# Mutating a nanobody against Arabidopsis PI4KG6

The target is phosphatidylinositol 4-kinase gamma 6 (PI4KG6) from Arabidopsis thaliana, possibly a single domain of it. The binder is a 122-residue nanobody.

Target sequence: GVEPIPVNGGLGGAYYFRDEKGQSVAIVKPTDEEPFAPNNPKGFVGKALGQPGLKPSVRVGETGFREVAAYLLDYDHFANVPPTALVKITHSVFNVNDGMDGNKSREKKKLVSSKIASFQKFVPHDFDASDHGTSSFPVASVHRIGILDIRILNTDRHGGNLLVKKLDDGGVGRFGQVELIPIDHGLCLPETLEDPYFEWIHWPQASIPFSEEELDYIQSLDPVKDCEMLRRELPMIREACLRVLVLCTVFLKEAAVFGLCLAEIGEMMTREFRAGEEEPSELEMLCIEAKRLTTEQDVLSP

Starting nanobody: EVQLVESGGGLVQPGGSLTLSCAASGFTVSEDYLAWYRQAPGKKRELVAAIYSGGSTVYMDSVKGRFTISRDNAKNSVYLQMNSLRAEDTAVYYCAAGYSWTSLYEEGFDYWGQGTLVTVSS

Computed backbone of the complex, before any changes:
């Protein structure tokens, strides 16, 4: 068939796979080509799969199942995450570096590489949010993406991870309306509470209160069922990741009932620097206090 | 240095039971990925059972309901309980361990034991 094209940009290996007519249909990211992984094609090597990676709480080789997790958690396509799955693909385009596994490296250079990868549907788009003013973004789209980002404690939600597709205005409504498509969820669900990165905190849309539809969606979320589903669909996922999911989902549900907007919730999850030092987030402080109260209750209630 | 030492193999009658043990040193069984493989004469080595970092288990179809993989964090050991043994279960059984979830799909575990022979015959 048509030869896949390596993707420029980013720190890891990625490939556009195309149909017989040459049109992109998927983006494929091999597990062993992630930043610091042994077969990274861009020189960012030096770690083994399973070691702490670009973010300390996300191990090398574990971004692919996180990509799938973000898709699976996006019930009813609420945040518009493109369809994503883990696959095993054999193709000669995939990179193999010399000497990474000793004696086996010589034989692998002669073989077509079979790799495990994330496989995500390609979504045609016009640009990303880093190249576009944010004021035109629909409030509901920002809220829906933010709700997902909070649940999964996304550490990497910057404008480059939001694809922007211009909508045909059809002569109805506002000229220049856009569709947002969130991508690159490989640095979500860290193994511990960590400083998230939510660029949308500062966007005007994030300060608008949640709609009734959004509140209903949030209240319908069940982190226990989320974990049961993820254990079934992604049995390799680490329990530490699931604990973060539970914690962040519970926090979201309580904060929304209390009346906090998206921006306020994101701020409570974000660490701040004070006097040149990083301080725990308000969420982290709440967890410390909750742990203290639970320990006291256990002593009193044996 | 990581070492995996299997034990518990032997000769058994069809319908019998055996428990295989794998004692790990230099590797913590509670946090990562562990598996049992087997290789019969003239056959490719095949996955029998695996236990993921979170405790989820996977079994090959022919052993489901008969074999159980488990681990004991206090003894840093992993086990394979084999019940209702059949002649086709005769193989050398290997313990495997690794830090990467992808090892299961590519037979790329970092560490392997020397193997223990299980013979099922009348």
């Amino acid at each position: 068939g048509v030869e896949p094209i390596p993707v420029n940009g980013g720190l890891g290996g990625a490939y556009y796979f195309r149909d017989e007519k040459g049109q992109s249909v998927a983006i494929v990211k091999p597990t062993d080509e992630e930043p610091f992984a042994p077969n990274n094609p861009k020189g960012f090597v030096g770690k083994a799969l399973g070691q702490p990676g670009l973010k300390p709480s996300v191990r090398v080789g574990e971004t692919g199942f996180r990509e799938v997790a973000a898709y699976l958690l996006d019930y009813d396509h609420f945040a518009n995450v493109p369809p994503t799955a883990l696959v095993k693909i054999t193709h000669s385009v995939f990179n193999v570096n010399d000497g990474m596994d000793g004696n086996k490296s010589r034989e692998k250079k002669k073989l077509v590489s079979s790799k495990i990868a994330s496989f995500q549907k390609f979504v045609p788009h016009d640009f990303d949010a880093s190249d576009h003013g944010t004021s035109s973004f629909p409030v509901a789209s920002v809220h829906r993406i933010g709700i997902l980002d909070i649940r999964i404690l996304n550490t990497d939600r910057h404008g480059g991870n939001l694809l922007v597709k211009k909508l045909d205005d059809g002569g109805v409504g506002r000229f220049g309306q856009v569709e947002l498509i969130p991508i690159d969820h490989g640095l979500c669900l860290p193994e511990t509470l960590e400083d998230p990165y939510f660029e949308w905190i500062h966007w005007p849309q994030a300060s608008i209160p949640f709609s009734e539809e959004e509140l209903d969606y949030i209240q319908s979320l069940d982190p226990v069922k989320d974990c049961e589903m993820l254990r079934r669909e992604l049995p390799m996922i680490r329990e530490a990741c699931l604990r973060v999911l539970v914690l962040c989902t519970v926090f979201l549900k309580e904060a929304a009932v209390f009346g906090l907007c998206l921006a306020e919730i994101g701020e409570m999850m974000t660490r701040e620097f004070r006097a040149g030092e990083e301080e725990p987030s308000e969420l982290e402080m709440l967890c410390i206090e909750a742990k203290r109260l639970t320990t006291e209750q256990d002593v009193l209630s044996p | 240095e990581v070492q995996l030492v299997e034990s518990g193999g032997g000769l058994v009658q069809p319908g019998g039971s055996l428990t295989l043990s794998c004692a790990a040193s230099g590797f913590t069984v509670s946090e990562d990925y562990l598996a049992w493989y087997r290789q019969a004469p003239g056959k490719k080595r095949e996955l029998v059972a695996a236990i993921y970092s979170g405790g989820s288990t996977v079994y090959m179809d022919s052993v489901k309901g008969r074999f159980t993989i488990s681990r004991d964090n206090a003894k840093n050991s992993v086990y394979l309980q084999m019940n209702s043994l059949r002649a086709e279960d005769t193989a050398v059984y290997y313990c495997a361990a690794g830090y990467s979830w992808t090892s299961l799909y590519e037979e790329g575990f970092d560490y392997w034991g020397q193997g223990t022979l299980v013979t099922v015959s009348s």

The site includes target loop residues T31, L49, R59, G61 and P235 to R238, with F65 on a helix and L86, K115 and I116 on strands. Numbering is sequential along each chain, not an antibody scheme, and mutations always refer to the binder. All structures and binding effects here are computed, not measured.

## Step 1: V58T/M60A/E106Y

V58T/M60A/E106Y probably ranks worse, so the starting design remains the current lead. Binder positions 58 (CDR2) and 60 (framework) make no stable target contact before or after. In CDR3, Y106 keeps the glutamate's hydrogen bond to the target I116 backbone but lies against target D32, L49 and K115 instead of I116. Some packing appears elsewhere, while binder T102 loses target T31 and I116, and binder Y33 stops packing against target M236. These losses may outweigh the gains.

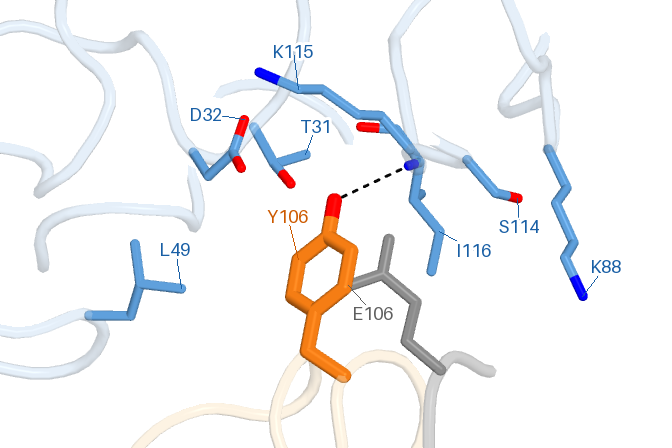
E106Y near target L49, K115 and I116, with the old side chain gray, the new one orange and target residues blue. These views use one predicted model apiece and draw its polar contacts as dashes; a bond that most other predictions lack is treated as absent in the text.

## Step 2: E31D/T102V

Predicted binding is greatly reduced by E31D/T102V, and the pair is dropped. In the current lead, CDR1 residue E31 hydrogen-bonds through its backbone to target R238, and CDR3 residue T102 rests against target T31 and I116. Both mutations are conservative, but the variant cannot be placed reliably, so contacts offer no explanation.

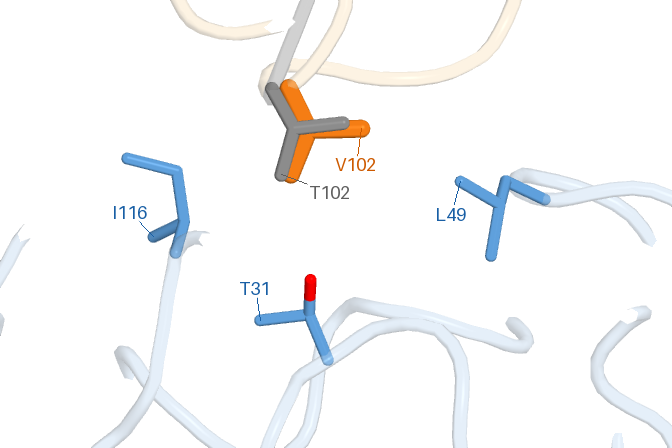
T102V with target T31, L49 and I116.

## Step 3: D32N

D32N leaves predicted binding essentially unchanged, and the current lead stays. This CDR1 aspartate forms salt bridges with target R59 and R238, whereas the neutral asparagine only grazes them. The bridges apparently contribute little net benefit, perhaps because pairing charges also means stripping water from them.

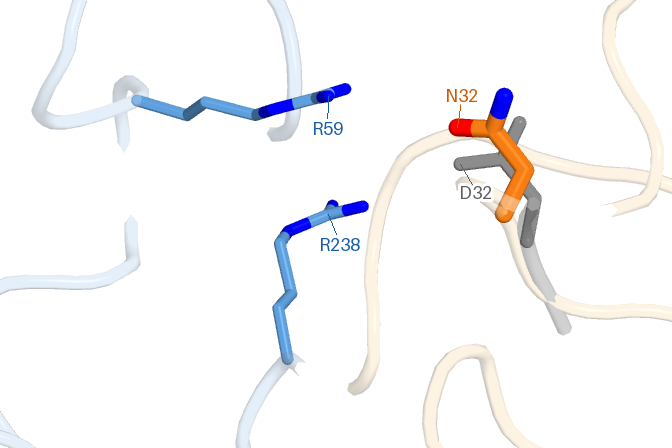
D32N with target R59 and R238.

## Step 4: E31D/D32N

Predicted affinity increases with E31D/D32N, which becomes the current lead. Binder D31 keeps the backbone hydrogen bond to target R238, and N32 again gives up the salt bridges. Since D32N alone is neutral, the shorter acid at position 31 seems to help, at least beside N32. No new contact shows why.

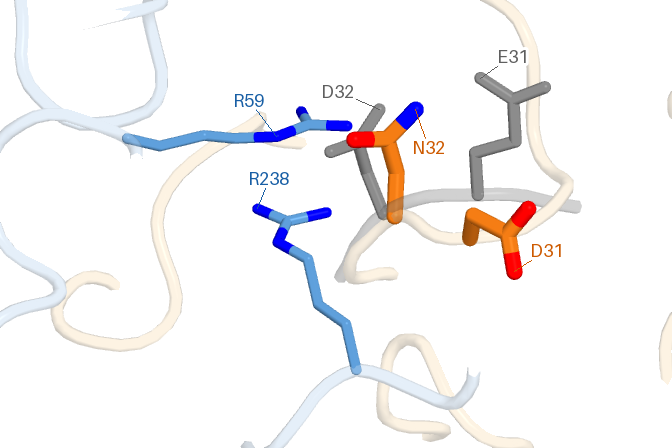
E31D/D32N with target R59 and R238.

## Step 5: Y33Q/Y52I/S56D/W101I

Y33Q/Y52I/S56D/W101I ranks far worse and is discarded. In the current lead, binder Y33 (CDR1), Y52 and S56 (CDR2) together cover target P235, M236 and R238. Binder W101 (CDR3) lies against target F65, I116 and M236 and hydrogen-bonds to the G61 backbone. The variant has no dependable pose. Removing three aromatic side chains plausibly strips away nonpolar packing, though no single mutation can be blamed.

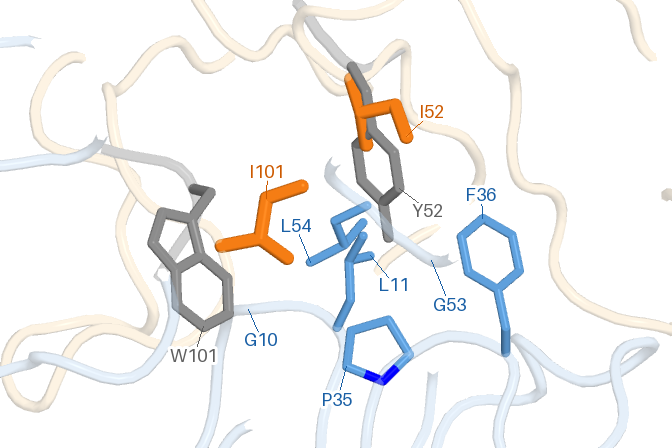
W101I and Y52I, with the earlier binder overlaid on the variant's pose, near target L11, P35, F36 and L54.

## Step 6: Y33Q/G54H/Y105W

Y33Q/G54H/Y105W is expected to reduce affinity sharply and is not kept. Beforehand, binder Y33 hydrogen-bonds to the target M236 backbone, G54 (CDR2) skims target I237 and E239, and Y105 (CDR3) leans on target I116. The variant's placement is too uncertain to read new contacts. Y33Q is shared with step 5, which suggests that ring matters, but added bulk at 54 or 105 could also be responsible.

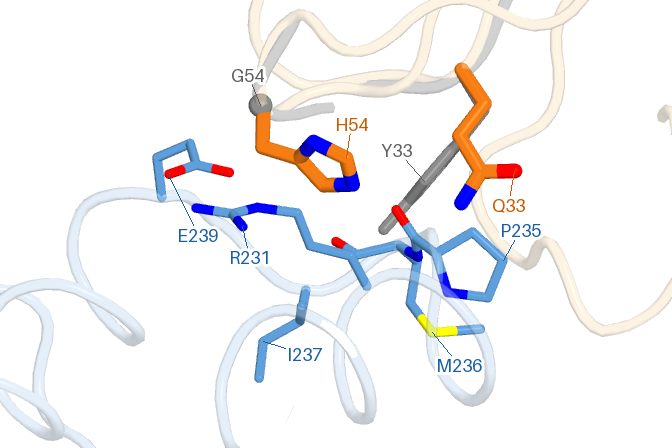
Y33Q and G54H, with the earlier binder overlaid on the variant's pose, near target P235, M236, I237 and E239.

## Step 7: A50G/T102V/L104F/E106Y

Predicted binding is slightly improved by A50G/T102V/L104F/E106Y, and all four enter the current lead. Binder position 102 moves its packing from target I116 to T31 and L49. Binder Y106 lies along target K115 and hydrogen-bonds to the I116 backbone, where the glutamate only packed against I116. A ring can suit the hydrocarbon stem of lysine. Binder positions 50 (CDR2) and 104 (CDR3) have no lasting target contact. T102V and E106Y each appeared earlier in less favorable combinations, so any benefit seems to depend on context.

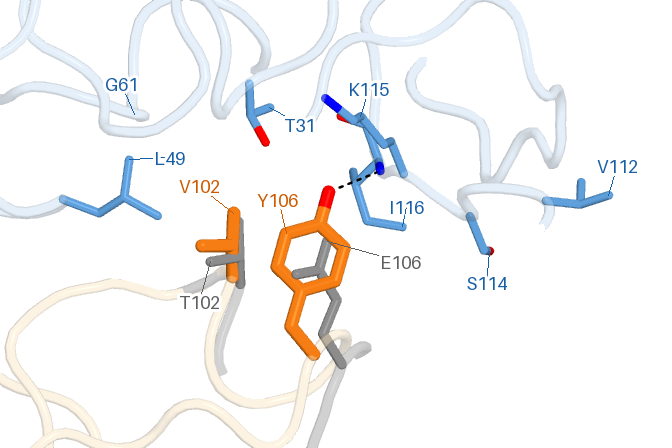
E106Y and T102V with target T31, L49, K115 and I116.

## Step 8: S56E/M60A/V102T

With S56E/M60A/V102T, predicted affinity decreases steeply, and the current lead stands. No reliable pose emerges. Binder M60 has no stable contact to lose, and V102T restores a threonine that earlier leads accommodate. Suspicion therefore falls on S56E, which puts a longer, charged side chain where serine meets nonpolar target P235, although this step does not isolate it.

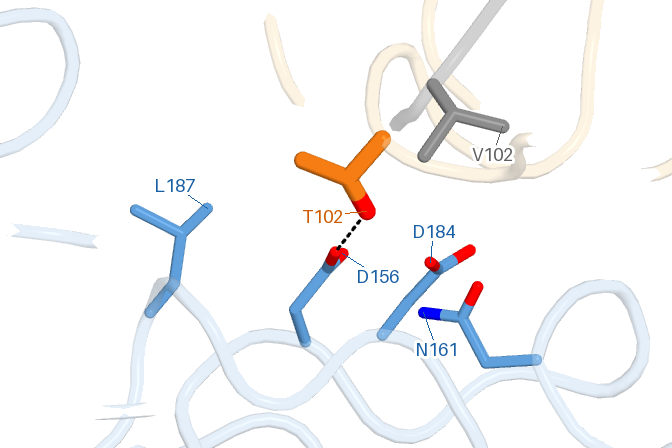
V102T, with the earlier binder overlaid on the variant's pose, near target D156, N161, D184 and L187.

## Step 9: V58R/V102T/E107G

V58R/V102T/E107G ranks slightly better and becomes the current lead. Binder T102 only brushes target T31, L49 and G61, where valine packed against the first two, and binder Y33 loses its packing against target M236. Binder positions 58 and 107 (CDR3) hold no persistent contact either way. The contacts do not explain the gain; a more positive net charge or a more flexible CDR3 might.

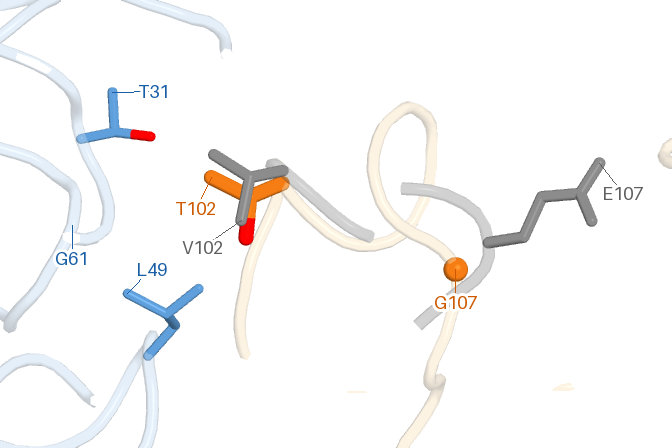
V102T and E107G with target T31, L49 and G61.

## Step 10: W101L

W101L greatly reduces predicted binding and is rejected. The tryptophan spans target T31, E62, F65, I116 and M236 and donates a hydrogen bond to the G61 backbone. Leucine is hydrophobic too, but its side chain is smaller and has no donor. The binder adopts a different pose, with L101 against target Y75, Y217 and S220. This single mutation suggests that the indole anchors the original pose.

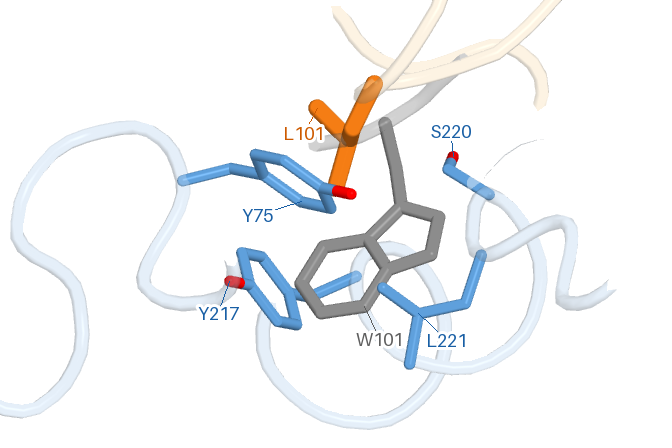
W101L, with the earlier binder overlaid on the variant's pose, near target Y75, Y217, S220 and L221.

## Step 11: T28E/M60A

T28E/M60A ranks about level with the current lead and is not adopted. Neither binder position 28 (CDR1) nor 60 engages the target steadily, before or after. Elsewhere, binder Y106 gains packing against target D32, while binder K44 approaches the like charge of target K110. These changes may cancel or simply be minor.

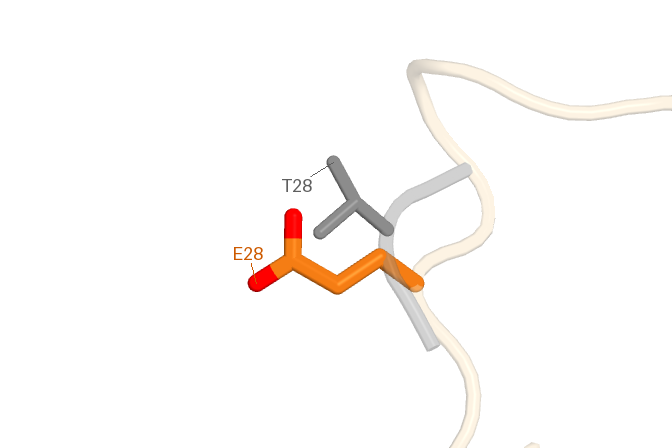
T28E, with no target residue close enough to draw.

## Step 12: T28E/G108S

Predicted affinity holds roughly steady with T28E/G108S, so the current lead is retained. Position 108 in CDR3, like 28, lacks a stable target contact with either residue. Binder Y33 regains its packing against target M236, and binder S53 hydrogen-bonds to the target M236 and I237 backbones. Binder Y106 stops packing against target I116, possibly offsetting those gains.

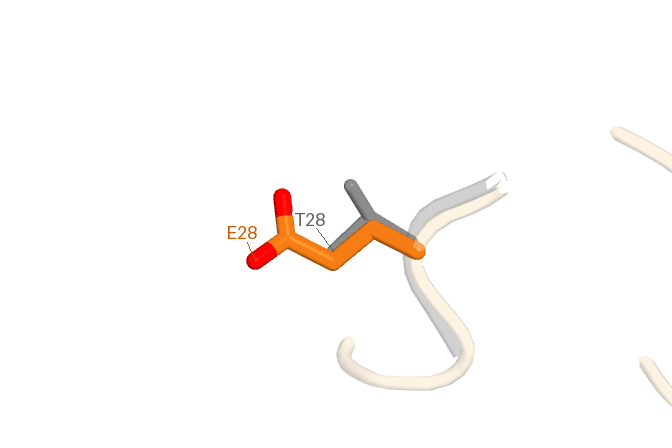
T28E, with no target residue in drawing range.

## Step 13: M60A

M60A alone leaves predicted binding about the same, and the current lead is unchanged. Neither side chain at this framework position holds on to the target. Binder Y106 again picks up target D32, with no evident benefit.

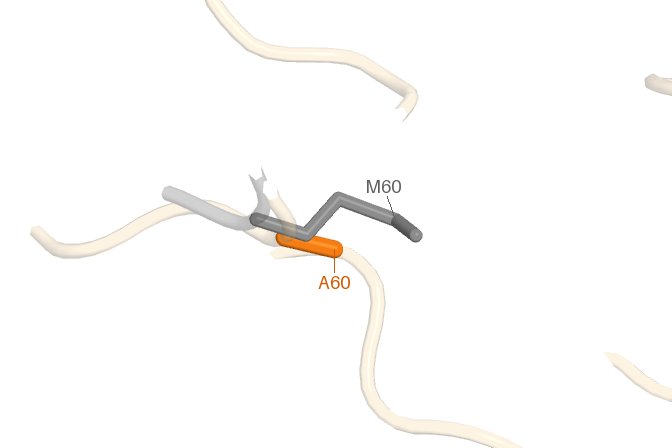
M60A, with no target residue near enough to show.

## Step 14: M60A/G108S

M60A/G108S is expected to enhance affinity slightly, and both mutations are carried forward. Neither position makes a steady contact before or after, but binder Y33 again settles against target M236. That contact returns in both G108S variants, hinting at an indirect effect through CDR3 shape. Still, steps 12 and 13 are neutral, so the small gain may need the pair.

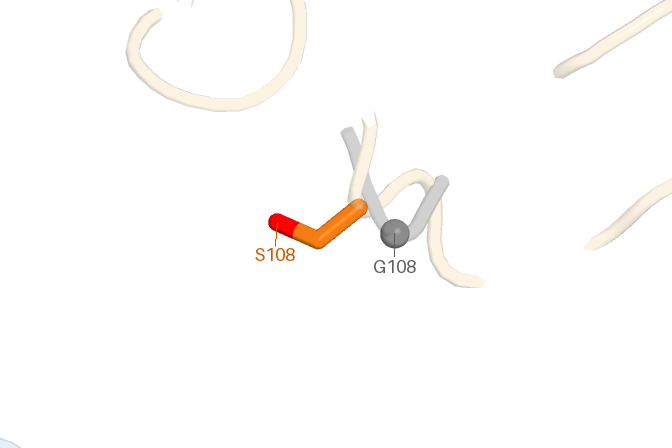
G108S, with no target residue close enough to draw.

## The resulting design

The step 14 design is the best overall, carrying E31D/D32N/A50G/V58R/M60A/L104F/E106Y/E107G/G108S. It ranks far better than the start, and its interface is predicted with moderate confidence.

Final sequence: EVQLVESGGGLVQPGGSLTLSCAASGFTVSDNYLAWYRQAPGKKRELVAGIYSGGSTRYADSVKGRFTISRDNAKNSVYLQMNSLRAEDTAVYYCAAGYSWTSFYYGSFDYWGQGTLVTVSS

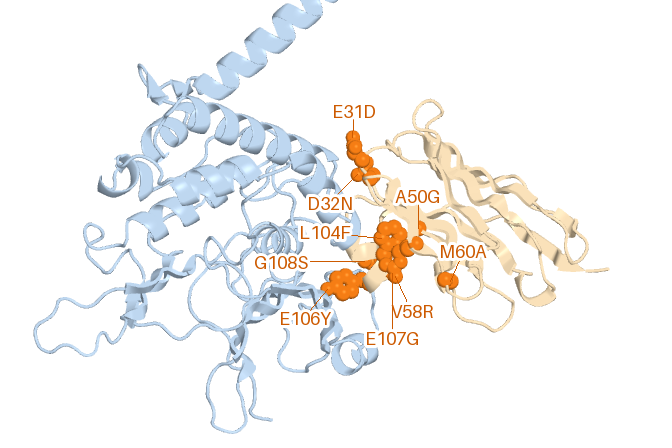
The final complex, with the target pale blue, the binder pale orange and side chains that differ from the start as orange spheres.

## What this target wants from a binder

The predictions most clearly favor tryptophan at binder position 101, covering target T31, F65, L86, I116 and M236 while hydrogen-bonding to the G61 backbone. Around target P235 and M236, they favor keeping binder Y33, Y52 and a small, neutral S56, although that evidence comes from combined mutations. Binder Y105 and Y106 add aromatic packing against target I116. Y106 also reaches target L49 and K115 and hydrogen-bonds to T31 and the I116 backbone, but its benefit is never isolated.

Target R238 is held by the backbones of binder D31 and Y99, and the D31/N32 pair is preferred over the original despite losing salt bridges. Binder position 102 accepts threonine or valine, depending on context. The predictions argue against shrinking W101, and against combinations that replace the interface tyrosines or put an acid beside target P235.